# A two-helix minibinder against a TonB C-terminal domain protein

The target was a TonB C-terminal domain-containing protein from Marinobacter similis.

Target sequence: MASKAQQQSTGRASQERAGGTRGDAKSYFAKLMAWLHQHKDYPPELKKEKVQGVVVIKFSINQRGEVISASIKTGSGHASLDQAALDMLERANPVPPIPEAMARERLTLAIPVEYSLITR

Starting binder, 65 residues: MSEEDREILEAFIEVILEELEEFERRFEELGNPSPEEREFYRRIFEAYVEAAKEQVEDLMEEASQ

Structure prediction before any mutation:
């Protein structure tokens, strides 16, 4: 358990000068999740009917953040929510580019997209 | 696989778990959740676990090729 606290000592100064792969990746994934959330629209007809769900989408991006493939890994049980998650990804394309510090030309990610009335 | 690939995977899993913890906080604020709300929590939990497992499985498949 102590190892994560020790690694956090590489803070902002480390990122400004050299950047650690793990710190840069964590910052990137946090930014990516926030970016996708900005483009998420809860279909209003489903929200009125109190339909909730979670979709696991699987997608690949190139270094410039362009979505090169996308699919539903696990559906919500509601086709309209499943489509809303794919529509969200289309609106969010391109996503934030992969930082050079991660040394990846491509990432394939599985991400849950939550449609929840439990918001606060 | 490389140490960098493992670090990237660990970073992804950490962010996924932080997102799940945020949902858990919102769910706990309900105080007395209905059976429907408990079932939805379970589905959310399972989706986050699946996302993490999928990333681990993808790394293991790449390492075996």
């Amino acid at each position: 358990m102590a190892s994560k606290a020790q690694q956090q000592s590489t803070g902002r100064a480390s990122q400004e000068r050299a950047g650690g792969t793990r710190g840069d990746a964590k910052s990137y994934f946090a930014k990516l999740m926030a970016w996708l959330h900005q483009h998420k629209d809860y279909p209003p007809e489903l929200k009125k009917e109190k339909v909730q769900g979670v979709v696991v989408i699987k997608f690949s991006i190139n270094q410039r953040g362009e979505v090169i493939s996308a699919s539903i890994k696990t559906g919500s049980g509601h086709a309209s929510l499943d489509q809303a998650a794919l529509d969200m990804l289309e609106r969010a394309n391109p996503v934030p580019p992969i930082p050079e510090a991660m040394a990846r030309e491509r990432l394939t990610l599985a991400i849950p997209v939550e449609y929840s009335l439990i918001t606060r | 696989m490389s140490e960098e690939d493992r670090e990237i995977l660990e970073a992804f899993i950490e962010v996924i778990l932080e997102e799940l913890e945020e949902f858990e906080r919102r769910f706990e604020e309900l105080g007395n959740p209905s059976p429907e709300e408990r079932e939805f929590y379970r589905r959310i939990f399972e989706a986050y676990v699946e996302a993490a497992k999928e990333q681990v499985e993808d790394l293991m498949e790449e390492a075996s090729q």

The binder's first helix lay against a target helix, with Ile8, Ala11, Phe12 and Val15 gathered around target Phe29 and glutamates pairing with target Arg22 and Lys26. Its second helix crossed the target's strands at Val54, Ala110 and Pro112.

All complexes were modeled, and all binding outcomes were predicted from them rather than measured. Each variant was built on and compared with the baseline, the best design so far.

## 1. I8W, Y48Q

Binder Ile8 touched target Thr21, Phe29, Met102 and Arg104, while Tyr48 rested on target Pro112. Due to these mutations, the predicted interaction was severely undermined. Trp8 reached target Leu107 and Gln48 kept its partner, but binder Phe12 lost target Leu109 and Ile111. Disturbed packing nearby or the missing tyrosine ring could have been responsible.

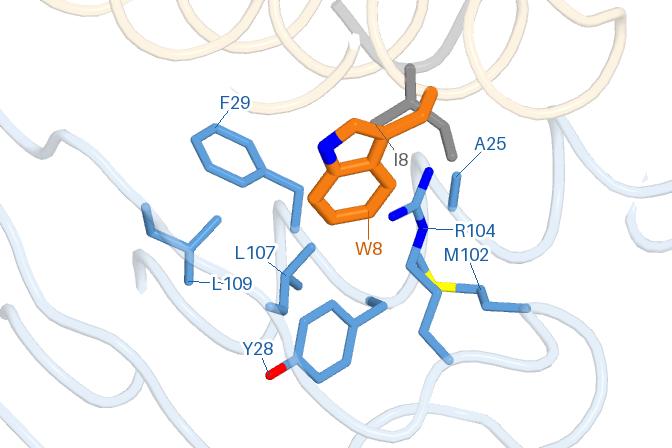
I8W, with the old side chain gray, the new one orange, and target residues including Phe29, Met102 and Leu107 blue. Here and below, any dashes link polar atoms that lie close in one sampled model; a bond that most other predictions lack is treated as absent in the text.

## 2. E18K, R26L, E36A, D58Q

Binder Glu18, Arg26 and Asp58 formed salt bridges with target Lys26, Glu114 and Lys58, respectively; Glu36 had no lasting partner. This form was predicted to grip about as tightly, and the baseline stayed. Leu26 touched target Thr119 and Gln58 target Thr108. All three bridges vanished, suggesting that together they had added little.

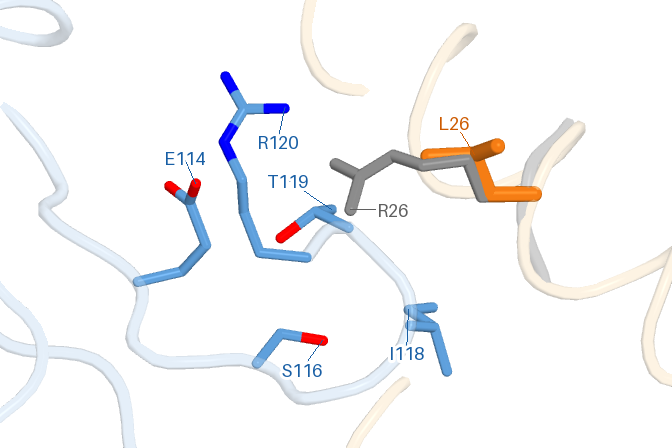
R26L beside target Glu114, Ile118 and Thr119.

## 3. A11M, Q55H

Binder Ala11 sat against target Ala25, Lys26 and Phe29, and Gln55 hydrogen-bonded to the backbone of target Thr108. Engineered into the baseline, these mutations greatly loosened predicted binding. Met11 touched target Arg22 instead of Phe29, and His55 lacked the backbone bond. Either crowding against the helix or the lost bond may explain the result.

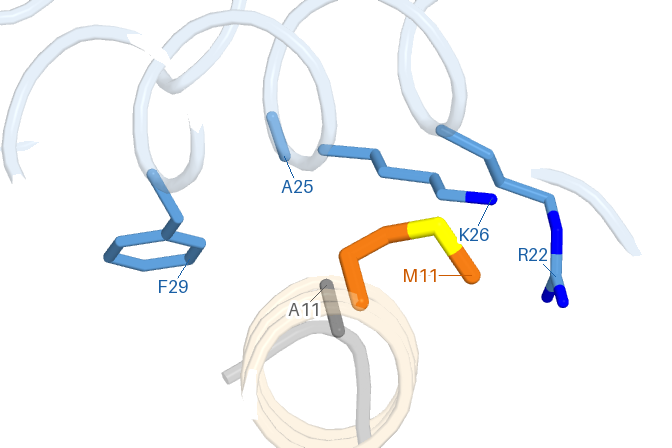
A11M beside target Arg22, Ala25, Lys26 and Phe29.

## 4. E19H, D58Q

Binder Glu19 lay on target Met33, and Asp58 paired with target Lys58. Benchmarked against the baseline, this variant ranked higher for predicted binding, and both mutations were carried forward. His19 kept target Met33, Gln58 met target Thr108, and binder Tyr48 gained a hydrogen bond to target Glu114. Histidine may suit a nonpolar methionine better than a carboxylate does, although neither mutation was tested alone.

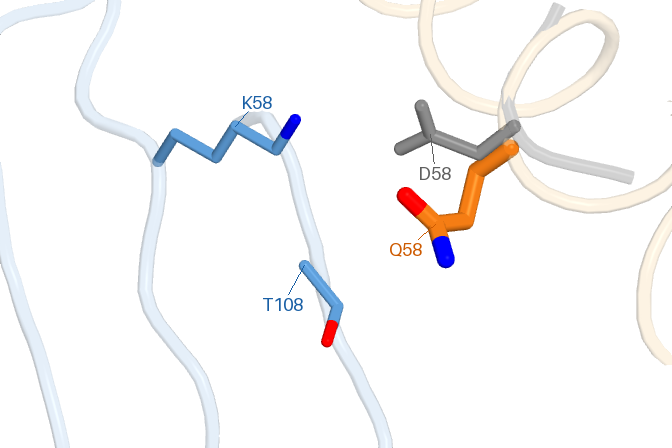
D58Q beside target Lys58 and Thr108.

## 5. F12K, E14M

Binder Phe12 nestled among target Phe29, Leu109 and Ile111, while Glu14 bridged target Arg22 and Lys26. Predicted affinity went sharply down. Lys12 bonded to the backbone of target Thr108 but lost Ile111, and Met14 formed no salt bridges. Placing a charge among hydrophobic residues was probably costly, as removing the acid may also have been.

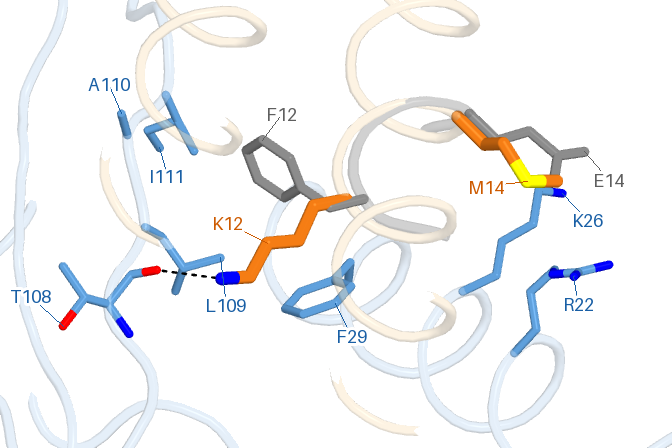
F12K and E14M with target Arg22, Lys26, Phe29 and Ile111.

## 6. E7F, A11Y, E18D, E50Y

Binder Glu7, Ala11 and Glu18 lined the target helix between Thr21 and Phe29; Glu50 grazed the target's strands near Lys73. Due to the four mutations, the modeled interaction was greatly weakened. The binder shifted, with Tyr11 on target Phe29 and Met33, and binder Ile8 parted from target Met102 and Arg104. The added bulk plausibly displaced the first helix.

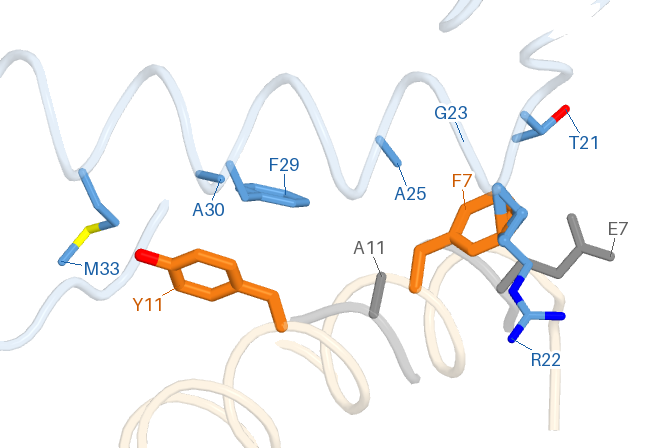
E7F and A11Y near target Arg22, Phe29 and Met33, with the old binder overlaid on the new pose.

## 7. E4R, I16M, F27Y, F40Q

Binder Glu4, Ile16 and Phe27 only brushed the target, while Phe40 covered target Gln52, Gly53 and Ser116. This form was predicted to grip more tightly and became the baseline. Gln40 hydrogen-bonded to target Ser116 and the Gly53 backbone, Arg4 reached target Thr21, Met102 and Ala103, and Met16 met target Met33. Tyr27 remained peripheral. An amide can satisfy polar groups that a phenyl ring cannot, though the new packing may share the credit.

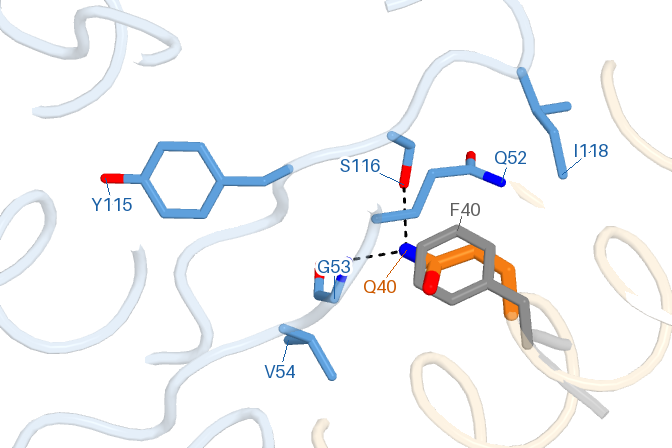
F40Q beside target Gln52, Gly53 and Ser116.

## 8. E7W, I8W, R43I, E54Y

Binder Glu7 touched target Thr21 and Arg22, Ile8 lay on target Phe29 and Met102, Arg43 skimmed target Val54, and Glu54 bridged target Lys58 and Lys73. Engineered into the baseline, the mutations roughly preserved predicted binding and were not kept. Trp7 made little contact, Trp8 added target Leu107, and Ile43 and Tyr54 lay against the strands. New packing may have offset the lost salt bridges. Tryptophan could evidently fit at position 8, casting suspicion on Y48Q in variant 1.

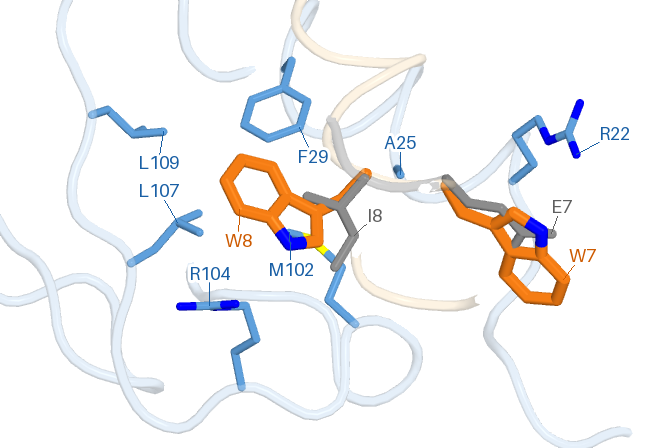
I8W and E7W with target Arg22, Phe29, Met102 and Leu107.

## 9. E10Q, A51L

Binder Glu10 paired with target Arg22, and Ala51 faced target Pro112. Against the baseline, this variant ranked far lower for predicted binding. Gln10 lost the bridge, Leu51 touched target Ala110 and Pro112, and binder Gln40 lost its bond to target Ser116. Leucine may have been too large for the gap between helix and strand.

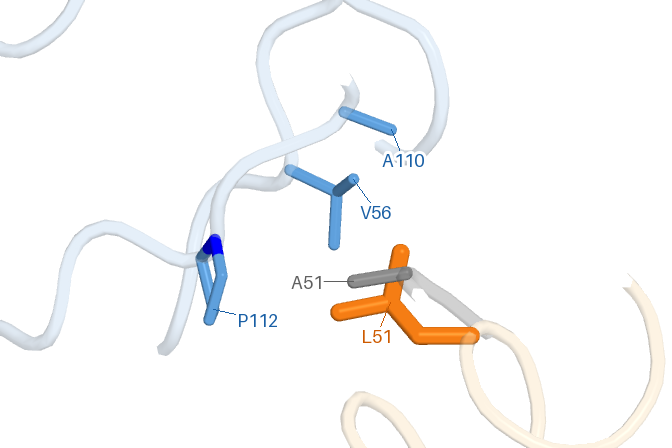
A51L beside target Val56, Ala110 and Pro112.

## 10. Y27W, E54R

Binder Tyr27 grazed target Ile118, and Glu54 paired with target Lys58 and Lys73. Computed affinity fell steeply. Trp27 settled on Ile118, but binder Phe23 and Glu37 lost contact with it, and Arg54 placed a positive charge near target Lys73. Repulsion was a likely cause, perhaps alongside crowding by the tryptophan.

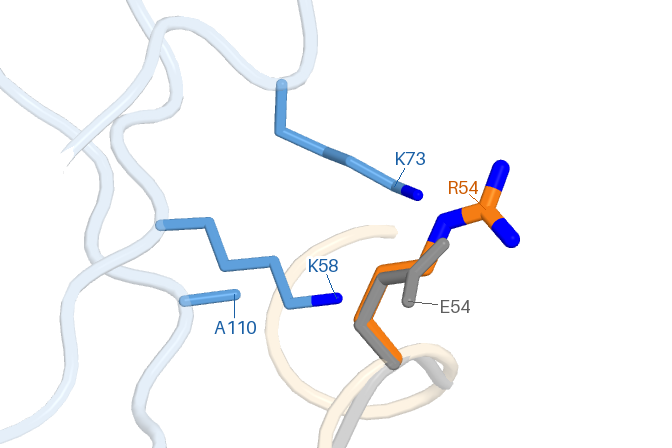
E54R beside target Lys58, Lys73 and Ala110.

## 11. E10Q, A11Y

Binder Glu10 bridged target Arg22, next to Ala11 on target Ala25, Lys26 and Phe29. Due to this pair, the predicted interaction was undermined. Tyr11 kept alanine's partners, but binder residues 7, 10 and 14 all lost interactions with target Arg22. The missing charge and the bulky ring could each have unsettled that cluster.

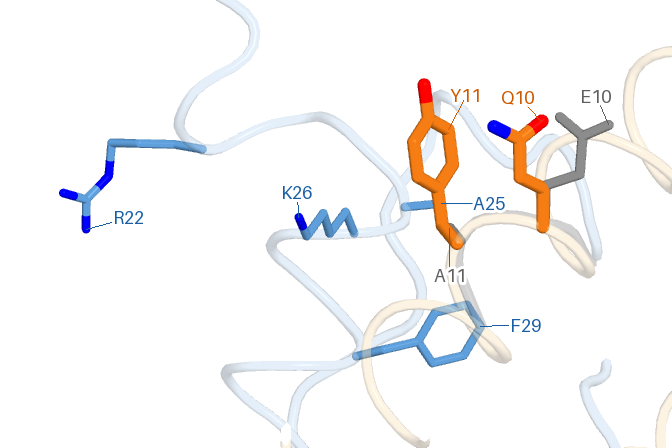
A11Y and E10Q with target Arg22, Ala25, Lys26 and Phe29.

## 12. A11I, Q58L

Binder Ala11 sat close against the target helix, and Gln58 touched target Thr108. This form was predicted to grip less tightly. Leu58 contacted target Lys58 and Thr108, while Ile11, like methionine earlier, traded target Phe29 for Arg22. Binder Glu10 lost its salt bridge, again suggesting little room for a large hydrophobic neighbor.

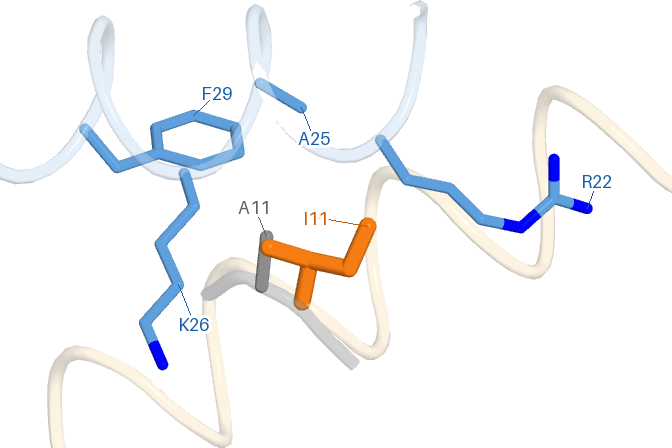
A11I beside target Arg22, Ala25, Lys26 and Phe29.

## 13. D5S, A51H

Binder Asp5 paired with target Arg104, and Ala51 rested on target Pro112. Introduced into the baseline, these mutations greatly loosened modeled binding. Ser5 gave up the bridge. His51 bonded to the backbone of target Ala110, but binder Gln40 lost its bond to target Gly53. Both enlargements of Ala51 thus coincided with a lost bond further along the helix, hinting that bulk there altered its seating.

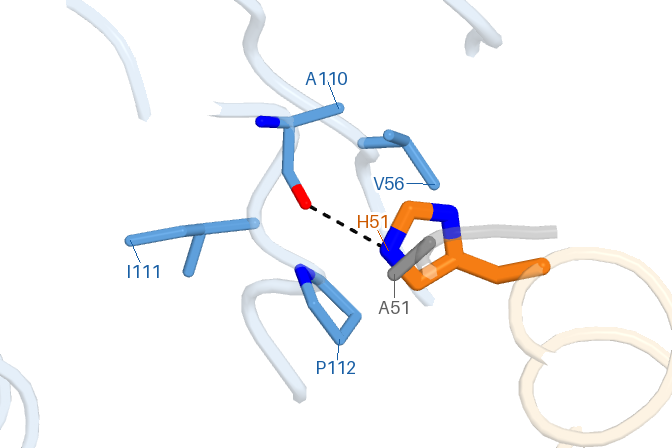
A51H beside target Val56, Ala110 and Pro112.

## 14. A11D, E54S

Binder Ala11 touched target Ala25, Lys26 and Phe29, and Glu54 bridged target Lys58 and Lys73. This variant ranked about equally with the baseline for predicted binding and was not adopted. Asp11 paired with target Arg22 and bonded to the Lys26 backbone, while Ser54 merely touched target Lys73. A short acid apparently suited this basic stretch of helix. As in variant 8, a neutral residue at 54 seemed tolerable, though compensation was possible.

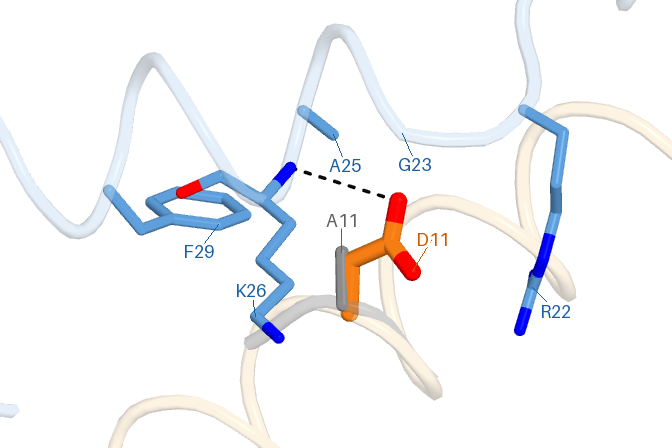
A11D beside target Arg22, Ala25 and Lys26.

## 15. E7Y, E22K, E37D, Y48E

Binder Glu7 touched target Thr21 and Arg22, Glu22 had no regular partner, Glu37 touched target Ile118, and Tyr48 engaged target Pro112 and Glu114. Expected affinity dropped sharply. Tyr7 reached target Ala18 and Asp37 kept its contact, but Glu48 retained only target Pro112. Together with variant 1, this suggested that the tyrosine mattered, perhaps because aromatic rings stack well on proline.

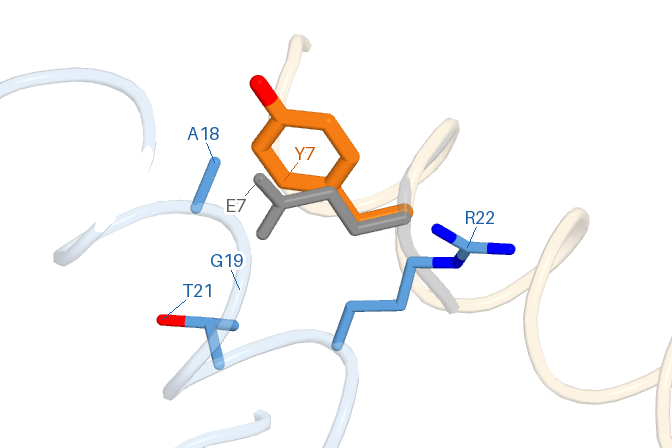
E7Y beside target Ala18, Thr21 and Arg22.

## 16. R26N, E62S

Binder Arg26 now lay on target Thr119, near the similarly charged Arg120, and binder Glu62 paired with target Arg104. With these mutations, the predicted interaction was essentially undisturbed, and the baseline stayed. Asn26 still touched Thr119, while Ser62 had no lasting contact. Relieved repulsion may have balanced the lost bridge, or both positions may have mattered little.

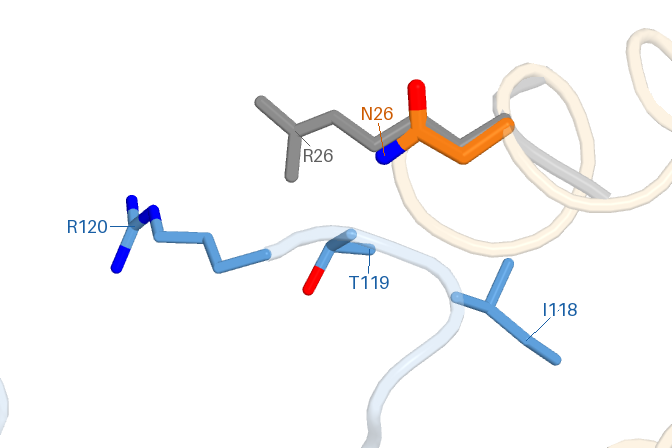
R26N beside target Ile118, Thr119 and Arg120.

## 17. V15K, Q40N

Binder Val15 touched target Lys26 and Phe29, and Gln40 hydrogen-bonded to target Gly53 and Ser116. This form was predicted to grip far less tightly. Lys15 lay among nonpolar target Phe29, Ala30 and Met33, and Asn40, one carbon shorter, lost both bonds. A misplaced charge and insufficient reach were both plausible causes.

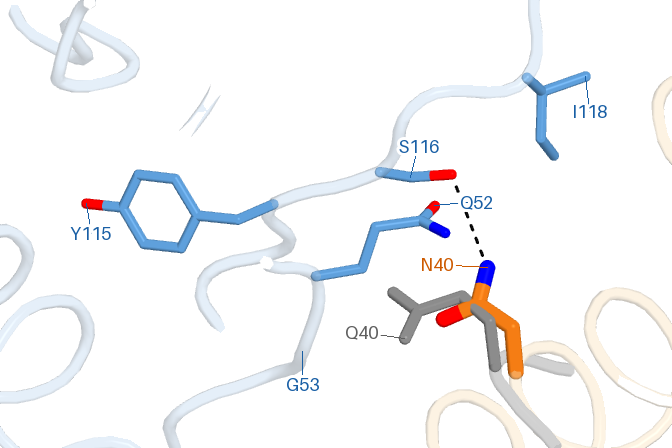
Q40N beside target Gln52, Gly53 and Ser116.

## 18. E14K, L30S

Binder Glu14 bridged target Arg22 and Lys26, and Leu30 leaned on target Ile118. Engineered into the baseline, the pair loosened predicted binding. Lys14 still touched target Lys26 but formed neither bridge, and Ser30 lost its contact. As in variant 5, the acid probably mattered, although lost hydrophobic packing could have contributed.

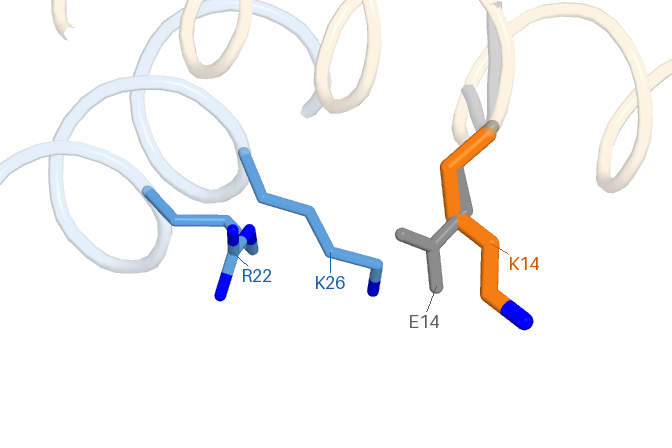
E14K beside target Arg22 and Lys26.

## 19. F23S, L59F

Binder Phe23 rested on target Ile118, and Leu59 grazed target Arg104. Benchmarked against the baseline, this variant ranked higher for predicted binding and replaced it. Ser23 and Phe59 made only glancing contacts. Binder Tyr27, Ala51 and Glu54 gained packing on target Ile118, Ala110 and Lys58, respectively, while Tyr48 lost its bond to target Glu114. These exchanges did not clearly explain the gain.

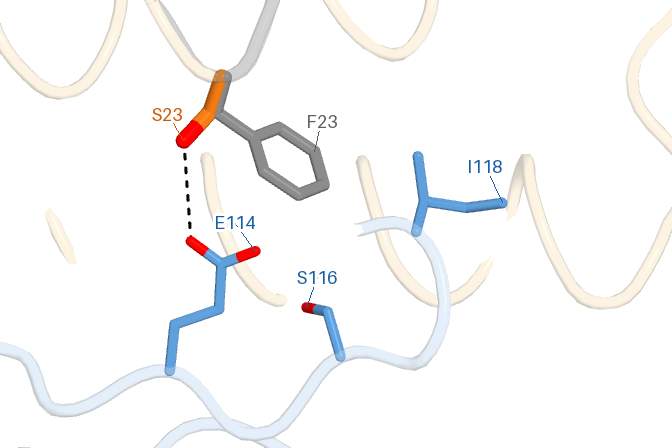
F23S beside target Glu114, Ser116 and Ile118.

## The final design and what the target wants

Variant 19 was the best overall, ranking far above the start for predicted binding. It carried E19H and D58Q from variant 4, E4R, I16M, F27Y and F40Q from variant 7, and its own F23S and L59F.

Final sequence: MSERDREILEAFIEVMLEHLEESERRYEELGNPSPEEREQYRRIFEAYVEAAKEQVEQFMEEASQ

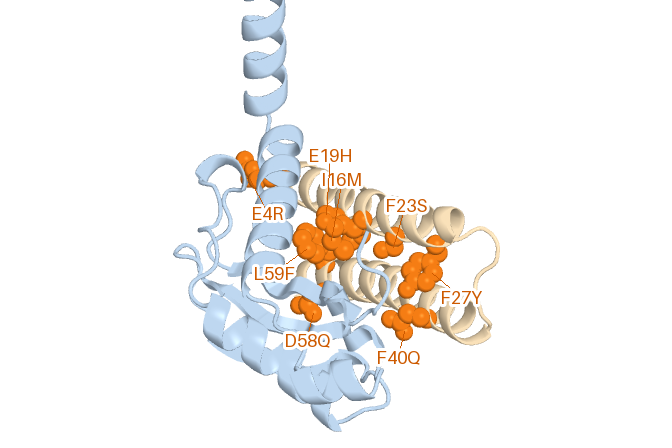
The final complex, with the target pale blue, the binder pale orange, and side chains that differ from the start as orange spheres.

Because mutations always came in groups, preferences at single positions remain inferences. On the binder's first helix, the predictions favored hydrophobic residues at 8, 12 and 15 around target Phe29, methionine and histidine at 16 and 19 against target Met33, and acids at 10 and 14 facing target Arg22 and Lys26. Position 11 did best when small, as alanine or aspartate.

On the second helix, they favored glutamine at 40 to reach target Gly53 and Ser116, and tyrosine at 48 and alanine at 51 over target Pro112. Glutamine at 55, bonded to the strand backbone, and an acidic or neutral residue at 54 completed that face. Binder positions 26 and 58 were more forgiving.

The predictions disfavored designs with bulk at binder positions 11 or 51, lysine in the hydrophobic cluster, positive charge at 14 or 54, a shorter amide at 40, or no ring at 48.